# Substitutions in a minibinder against ArsN2

The binder covers a patch of the arsenic resistance N-acetyltransferase ArsN2, from *Nitrogeniibacter aestuarii*, where an exposed, largely nonpolar stretch of chain runs between charged side chains.

Target: MTTRRISALANLDEACRMLAAEGLPTEDLTGANPPAMFGLFEGEALVGAVGLEAHPPFGLLRSLVVASDHRGRGLAQALIQFIEREAAQAGIRRIYLLTTSAQGFFESVGYCVSLRETAPAAITRTAQFAGLCPASATLMMRAVD

Starting 66-residue binder: MSLEERLEKRETFKKARDYLARNFKPSDRLRVMLPFEEDGYEYSVKIFYDENGELKYELKERRLRR

Folding the sequences together gives this model.
């Protein structure tokens, strides 16, 4: 029986390939202020990834991806639940994200649409918000305890 | 004036309601979350279409910040 686990990623090469295959940004995952990146493993295989930019009391969930042959198994939800626990431990009370096509999925796991003009400055200054995601992307948010 | 009446007069509430109506259909079943603070309390306001396609809102959470 394969045990799934989520752990911090030290080497981002495989996660970046997975993200690039889905057309998701990778250029700001390295550099001066990278997000915390986590991988979901089944055995030794990386099957998903997610990132958290911490800006307490706010966080930006980003770079969520599941390997295409592993979808439909609740792995994205597991990654999101993990990020929500990490965020709470870091003093984050609201998590934001940007999505072009997954609004229904994020609604199903507890996120609501948020107006960009109500987003805090810490979120609007991020590279994702300021330019890497299309202007048409929907801002969504969830309050966490 | 009631808390709901004060909320309904806020420009951010009107914009959130209009944003939902302009950008989403009732069948999308999406909700708009608007943070709302008053008198040391933090509220979560959710704006949505009900099952009849009418716009409604709920004050979903009340937390004392201090």
């Amino acid at each position: 029986m394969t045990t799934r686990r989520i752990s911090a990623l030290a080497n981002l090469d495989e996660a970046c390939r997975m993200l690039a295959a889905e057309g998701l940004p990778t250029e700001d995952l390295t550099g001066a202020n990278p997000p915390a990146m986590f991988g979901l493993f089944e055995g030794e295989a990386l099957v998903g990834a997610v990132g958290l930019e911490a800006h307490p009391p706010f966080g930006l969930l980003r770079s969520l991806v599941v390997a295409s042959d592993h979808r439909g198994r609740g792995l994205a939800q597991a990654l999101i639940q993990f990020i929500e626990r990490e965020a709470a431990q870091a003093g984050i009370r609201r998590i934001y994200l940007l999505t072009t096509s997954a609004q229904g999925f994020f609604e199903s796991v507890g996120y609501c649409v948020s107006l960009r003009e109500t987003a805090p400055a810490a979120i609007t200054r991020t590279a994702q918000f300021a330019g890497l995601c299309p202007a048409s992307a929907t801002l969504m948010m969830r309050a966490v305890d | 004036m009631s808390l709901e009446e004060r909320l309904e007069k806020r420009e951010t509430f009107k914009k959130a309601r209009d944003y939902l109506a302009r950008n989403f259909k009732p069948s999308d079943r999406l909700r708009v979350m608007l943070p709302f603070e008053e008198d040391g309390y933090e509220y979560s306001v959710k704006i949505f279409y009900d099952e009849n396609g009418e716009l409604k809102y709920e004050l979903k959470e009340r937390r004392l910040r201090r």

Target residues C112 to L115 form that stretch, with Q103, E107, E117, M141, R93 and R94 around it. Residues numbered 66 or lower below belong to the binder, and higher ones to the target. All structures and outcomes here are computed predictions about the interface, not measurements. Each mutant is made from, and compared with, the best design so far.

## L30->A and M33->S

Binder L30, in a loop, rests against target Q103, E107 and V113. M33, in the first strand, contacts C112 and M141 and forms a backbone hydrogen bond with V113. Predicted binding is greatly reduced, and the mutant cannot be placed reliably. Both substitutions remove nonpolar surface, but their effects cannot be separated.

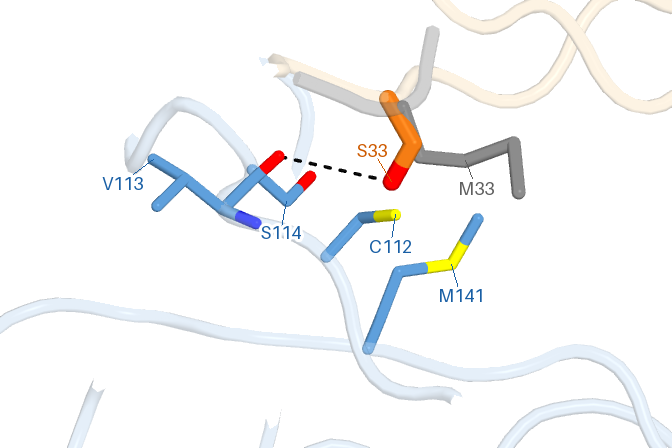
M33->S near target C112, V113 and M141, with the old side chain gray, the new one orange and target residues blue. Only one of the repeated predictions is pictured each time, with dashes for its possible hydrogen bonds; the text counts only contacts that most of the models share.

## L30->V, M33->W and E61->V

The same two positions change, along with E61, which has no consistent target partner. This mutant is a far poorer predicted binder, with an uncertain placement. Valine may be too short at 30, or tryptophan too bulky at 33.

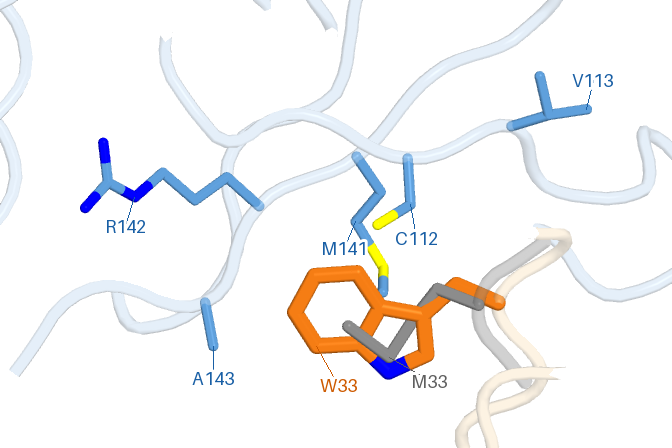
M33->W near target C112, V113 and M141.

## Y19->F and V32->M

Y19, in the second helix, lies against target V113 and L115, while V32 in the first strand meets V113. Predicted binding is essentially unchanged, so the starting design stays. F19 keeps the ring's contacts, suggesting that the hydroxyl is dispensable, and M32 reaches S114 and L115 as well without evident benefit.

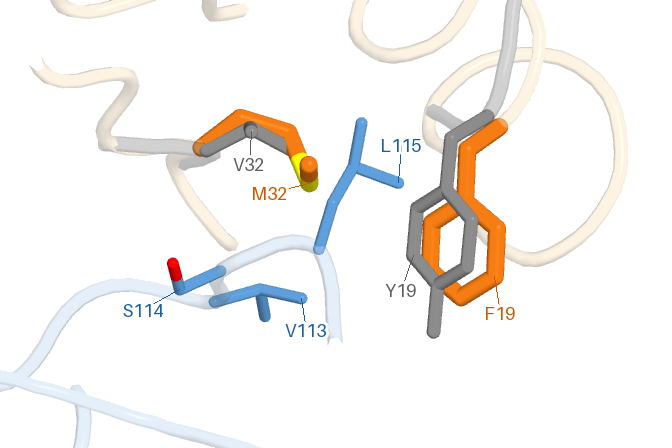
V32->M and Y19->F beside target V113, S114 and L115.

## K15->R, L30->E and R31->Y

K15 forms a salt bridge with target E117, and L30 sits against Q103, E107 and V113. R31 forms a salt bridge with E107, touches C112 and bonds to V113 backbone to backbone. Predicted binding is sharply reduced, leaving no trustworthy model of the complex. Adding an acid near E107 while removing its positive partner is a plausible cause.

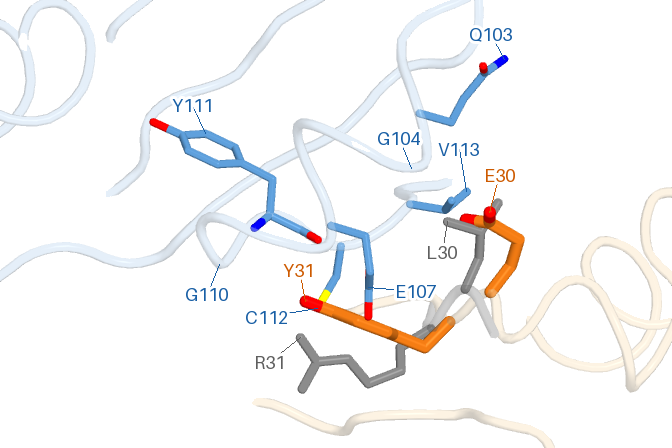
R31->Y and L30->E near target Q103, E107 and V113, overlaid on the earlier design's pose.

## P35->V

P35, in the first strand, only grazes target R94. The mutant is a better predicted binder and becomes the best design so far. V35 lightly touches R94 and M141, and binder R63 no longer sits near the like-charged R93. These modest changes explain little, though valine generally suits a strand better than proline does.

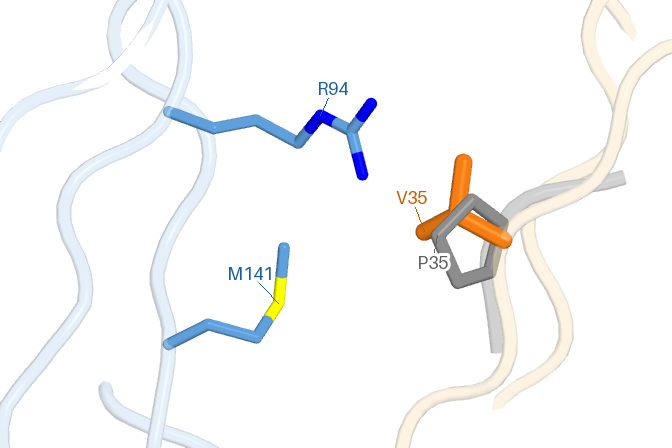
P35->V beside target R94 and M141.

## Y19->T, F24->Y and V32->I

All three original side chains contact target V113, and Y19 also covers L115. Predicted binding is much reduced. I32 still meets V113, but T19 retains only L115 and Y24 merely brushes Q103 and V113. Binder L30 also loses V113, so a loosened nonpolar cluster around that valine is the likely problem.

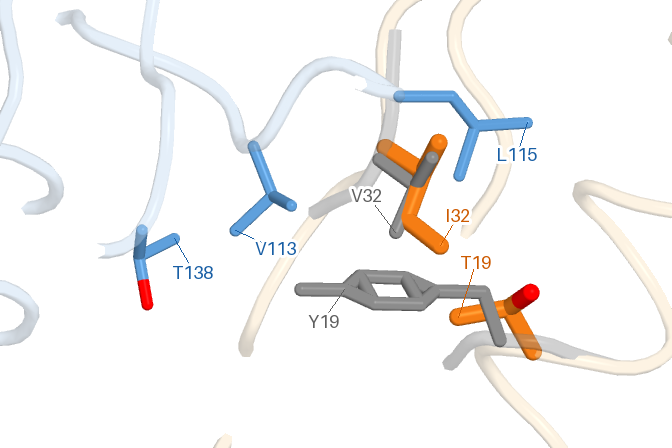
Y19->T and V32->I near target V113 and L115.

## L30->V, R31->N and L34->I

L30 and R31 both engage target E107 and V113, whereas L34 just reaches T118. The result is a much poorer predicted binder. V30 makes only glancing contacts, I34 makes no lasting ones, and N31 keeps the backbone bond but loses the salt bridge. The shorter loop side chains probably cost both packing and charge pairing.

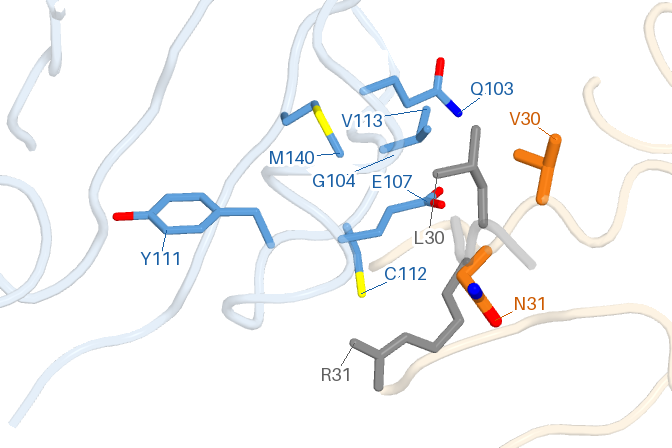
R31->N and L30->V near target Q103, E107 and V113.

## T12->D

T12, in the second helix, has no regular contact with the target. Predicted binding is about the same, and the substitution is not kept. D12 also stays clear of the target, which probably explains why its charge is tolerated.

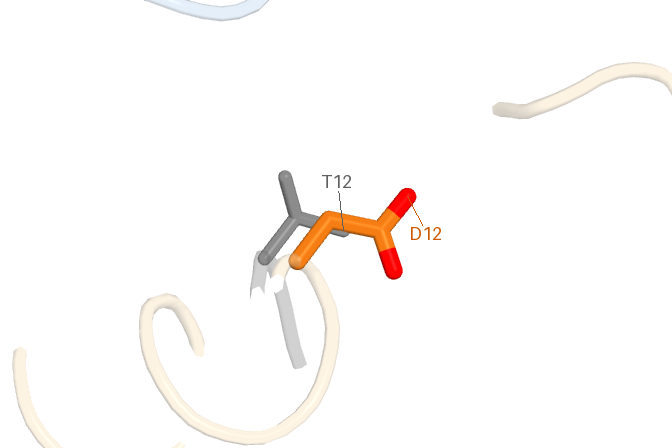
T12->D, with no target residue close enough to draw.

## R31->D

R31, the salt-bridge partner of target E107, now changes alone. Predicted binding is greatly reduced. D31 only skims C112 and V113, losing both the salt bridge and the backbone bond, and binder A16, F24 and L30 lose contacts too. Replacing attraction to E107 with repulsion probably unsettles the whole loop.

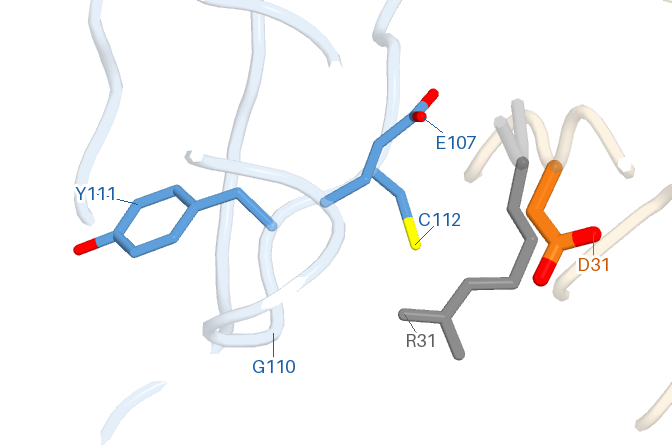
R31->D near target E107 and C112.

## M33->G and E61->R

M33 contacts target C112 and M141 and bonds to the V113 backbone, while E61 has no stable partner on the target. Predicted binding is improved, and both substitutions are carried forward. G33 keeps the backbone bond, V35 settles against M141, and R61 makes no lasting contact.

Glycine may let the strand sit closer, or the charge reversal may help from a distance. Either way, the methionine side chain is dispensable here, which casts suspicion on L30->A in the first mutant.

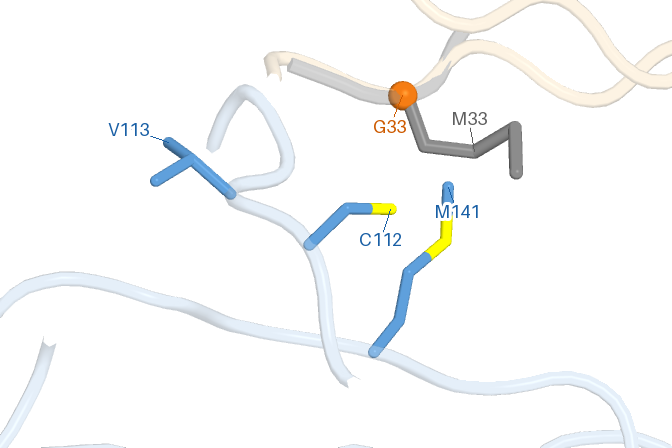
M33->G beside target C112, V113 and M141.

## L34->M and E37->I

L34 lightly touches target T118 and M141, and E37 grazes R93. Predicted binding is effectively unchanged, so neither is kept. M34 still brushes M141, and I37 loses touch with the target. Binder R62 gains hydrogen bonds to the backbone of R93 and V144, with no net benefit.

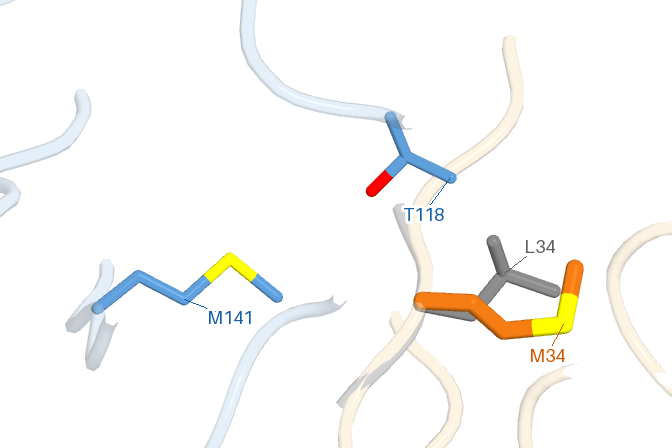
L34->M near target T118 and M141.

## R22->K and L30->R

R22 makes no consistent target contact, while L30 nestles against Q103, E107 and V113. This is a far poorer predicted binder. K22 remains uninvolved, but R30 takes over the E107 salt bridge from R31 and gives up the leucine's packing, and F24 loses V113. The mutant seems to sacrifice nonpolar contact for a charge pair it already had.

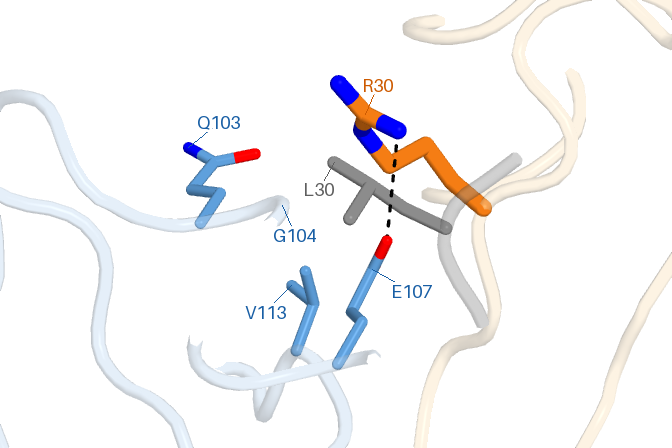
L30->R near target Q103, E107 and V113.

## L34->M

L34, on the fringe of target T118 and M141, now changes by itself. Predicted binding stays about level, and leucine is retained. M34 brushes M141, and the R62 bonds to R93 and V144 reappear, so this substitution is enough to produce them. Extra hydrogen bonds do not guarantee a better prediction.

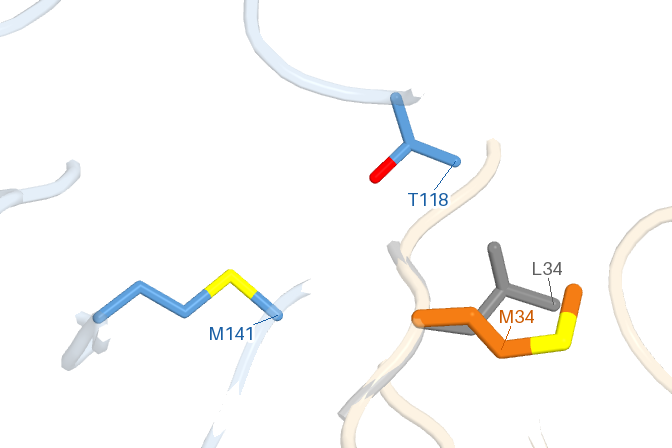
L34->M on its own, beside target T118 and M141.

## V32->S and K46->V

V32 lies against target V113, and K46, from the second strand, against C112. Predicted binding is heavily reduced, and the binder's position becomes uncertain. Serine puts a polar group in the nonpolar cluster and valine may not reach C112, so either could be responsible.

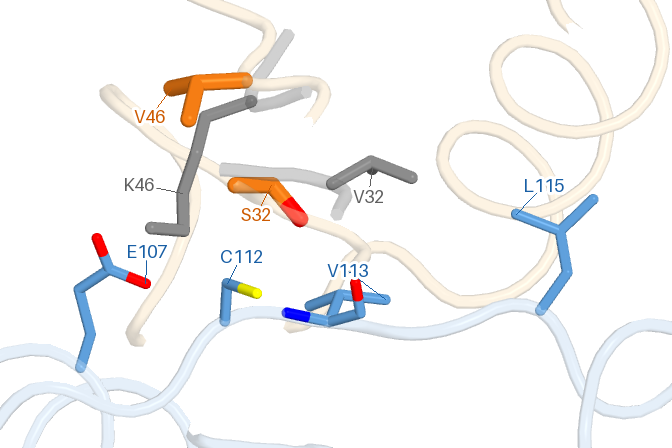
V32->S and K46->V near target C112 and V113, overlaid on the earlier design's pose.

## E37->W

E37 sits at the interface rim, just touching target R93. The mutant is a poorer predicted binder. W37 grazes R94 instead, and binder E42 loses a salt bridge with R93. Since the mutant with isoleucine here held level, the ring's bulk is a likelier cause than the missing charge.

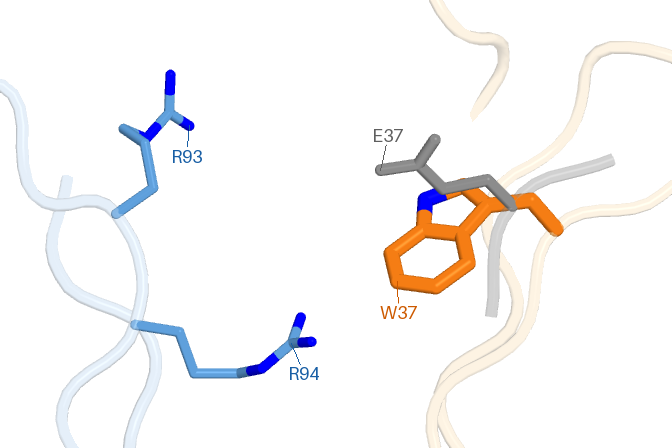
E37->W beside target R93 and R94.

## L30->I, R31->W and E37->Q

L30 contacts target Q103, E107 and V113, R31 holds E107 and the V113 backbone, and E37 skims R93. Predicted binding is drastically reduced, with no dependable placement. Tryptophan cannot replace the salt bridge, and isoleucine's different branching may add to the cost.

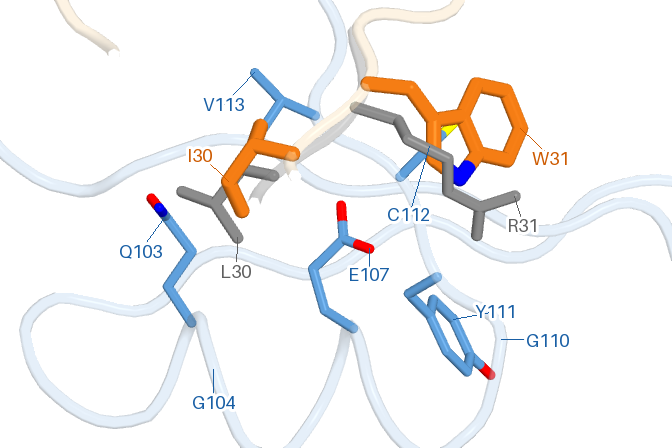
R31->W and L30->I near target Q103, E107 and V113.

## L34->M, L59->I and R63->P

L34 lightly contacts target T118 and M141, while L59 and R63, in the third strand, have no persistent target partners. Predicted binding is improved, and all three are kept. M34 brushes M141, I59 stays out of contact, and the P63 backbone hydrogen-bonds to R93. Binder R62 lies against R93 and bonds to its backbone and that of V144.

Because L34->M alone made no difference, the gain probably needs one or both of the others. Proline may steady the strand's end while removing a positive charge near R93.

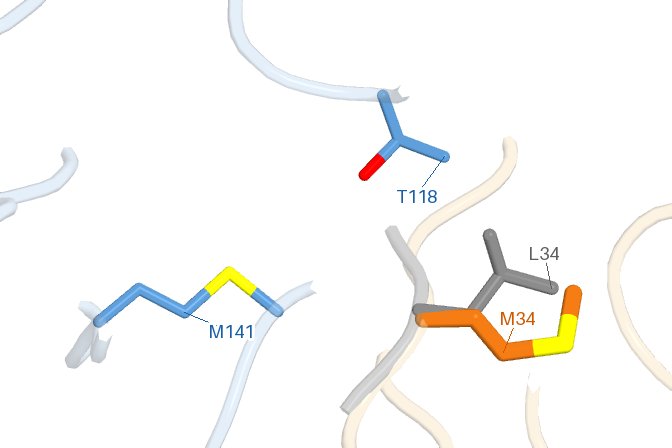
L34->M, from the triple mutant, near target T118 and M141.

## The resulting design

This last mutant is the best overall and a far better predicted binder than the start, with a confidently modelled interface. It carries M33->G, L34->M, P35->V, L59->I, E61->R and R63->P.

Final binder: MSLEERLEKRETFKKARDYLARNFKPSDRLRVGMVFEEDGYEYSVKIFYDENGELKYEIKRRPLRR

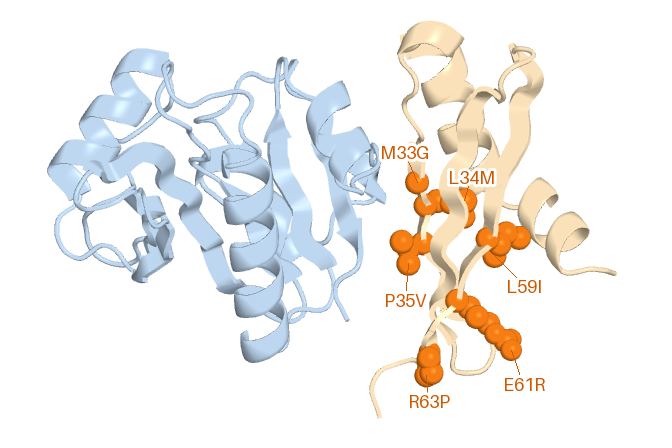
The final complex, with the target pale blue, the binder pale orange and substituted side chains as orange spheres.

## What this target wants

The predictions favor a nonpolar cluster around target V113: an aromatic ring at binder 19 that also covers L115, phenylalanine at 24, leucine at 30, and valine or methionine at 32. They also favor arginine at 31 facing E107, and backbone bonds from 31 and 33 to V113. Glycine suffices at 33, and valine at 35 suits the surface by R94 and M141.

Around this core, binder K15 pairs with E117, E42 with R94 and R62 with D145, while K46 covers C112 and P63 bonds to R93. Their individual contributions are untested.

The predictions argue against an acid at 31 and tryptophan at 37. Small or polar replacements in the cluster also look risky, as does any change to L30, although these only ever came with other substitutions.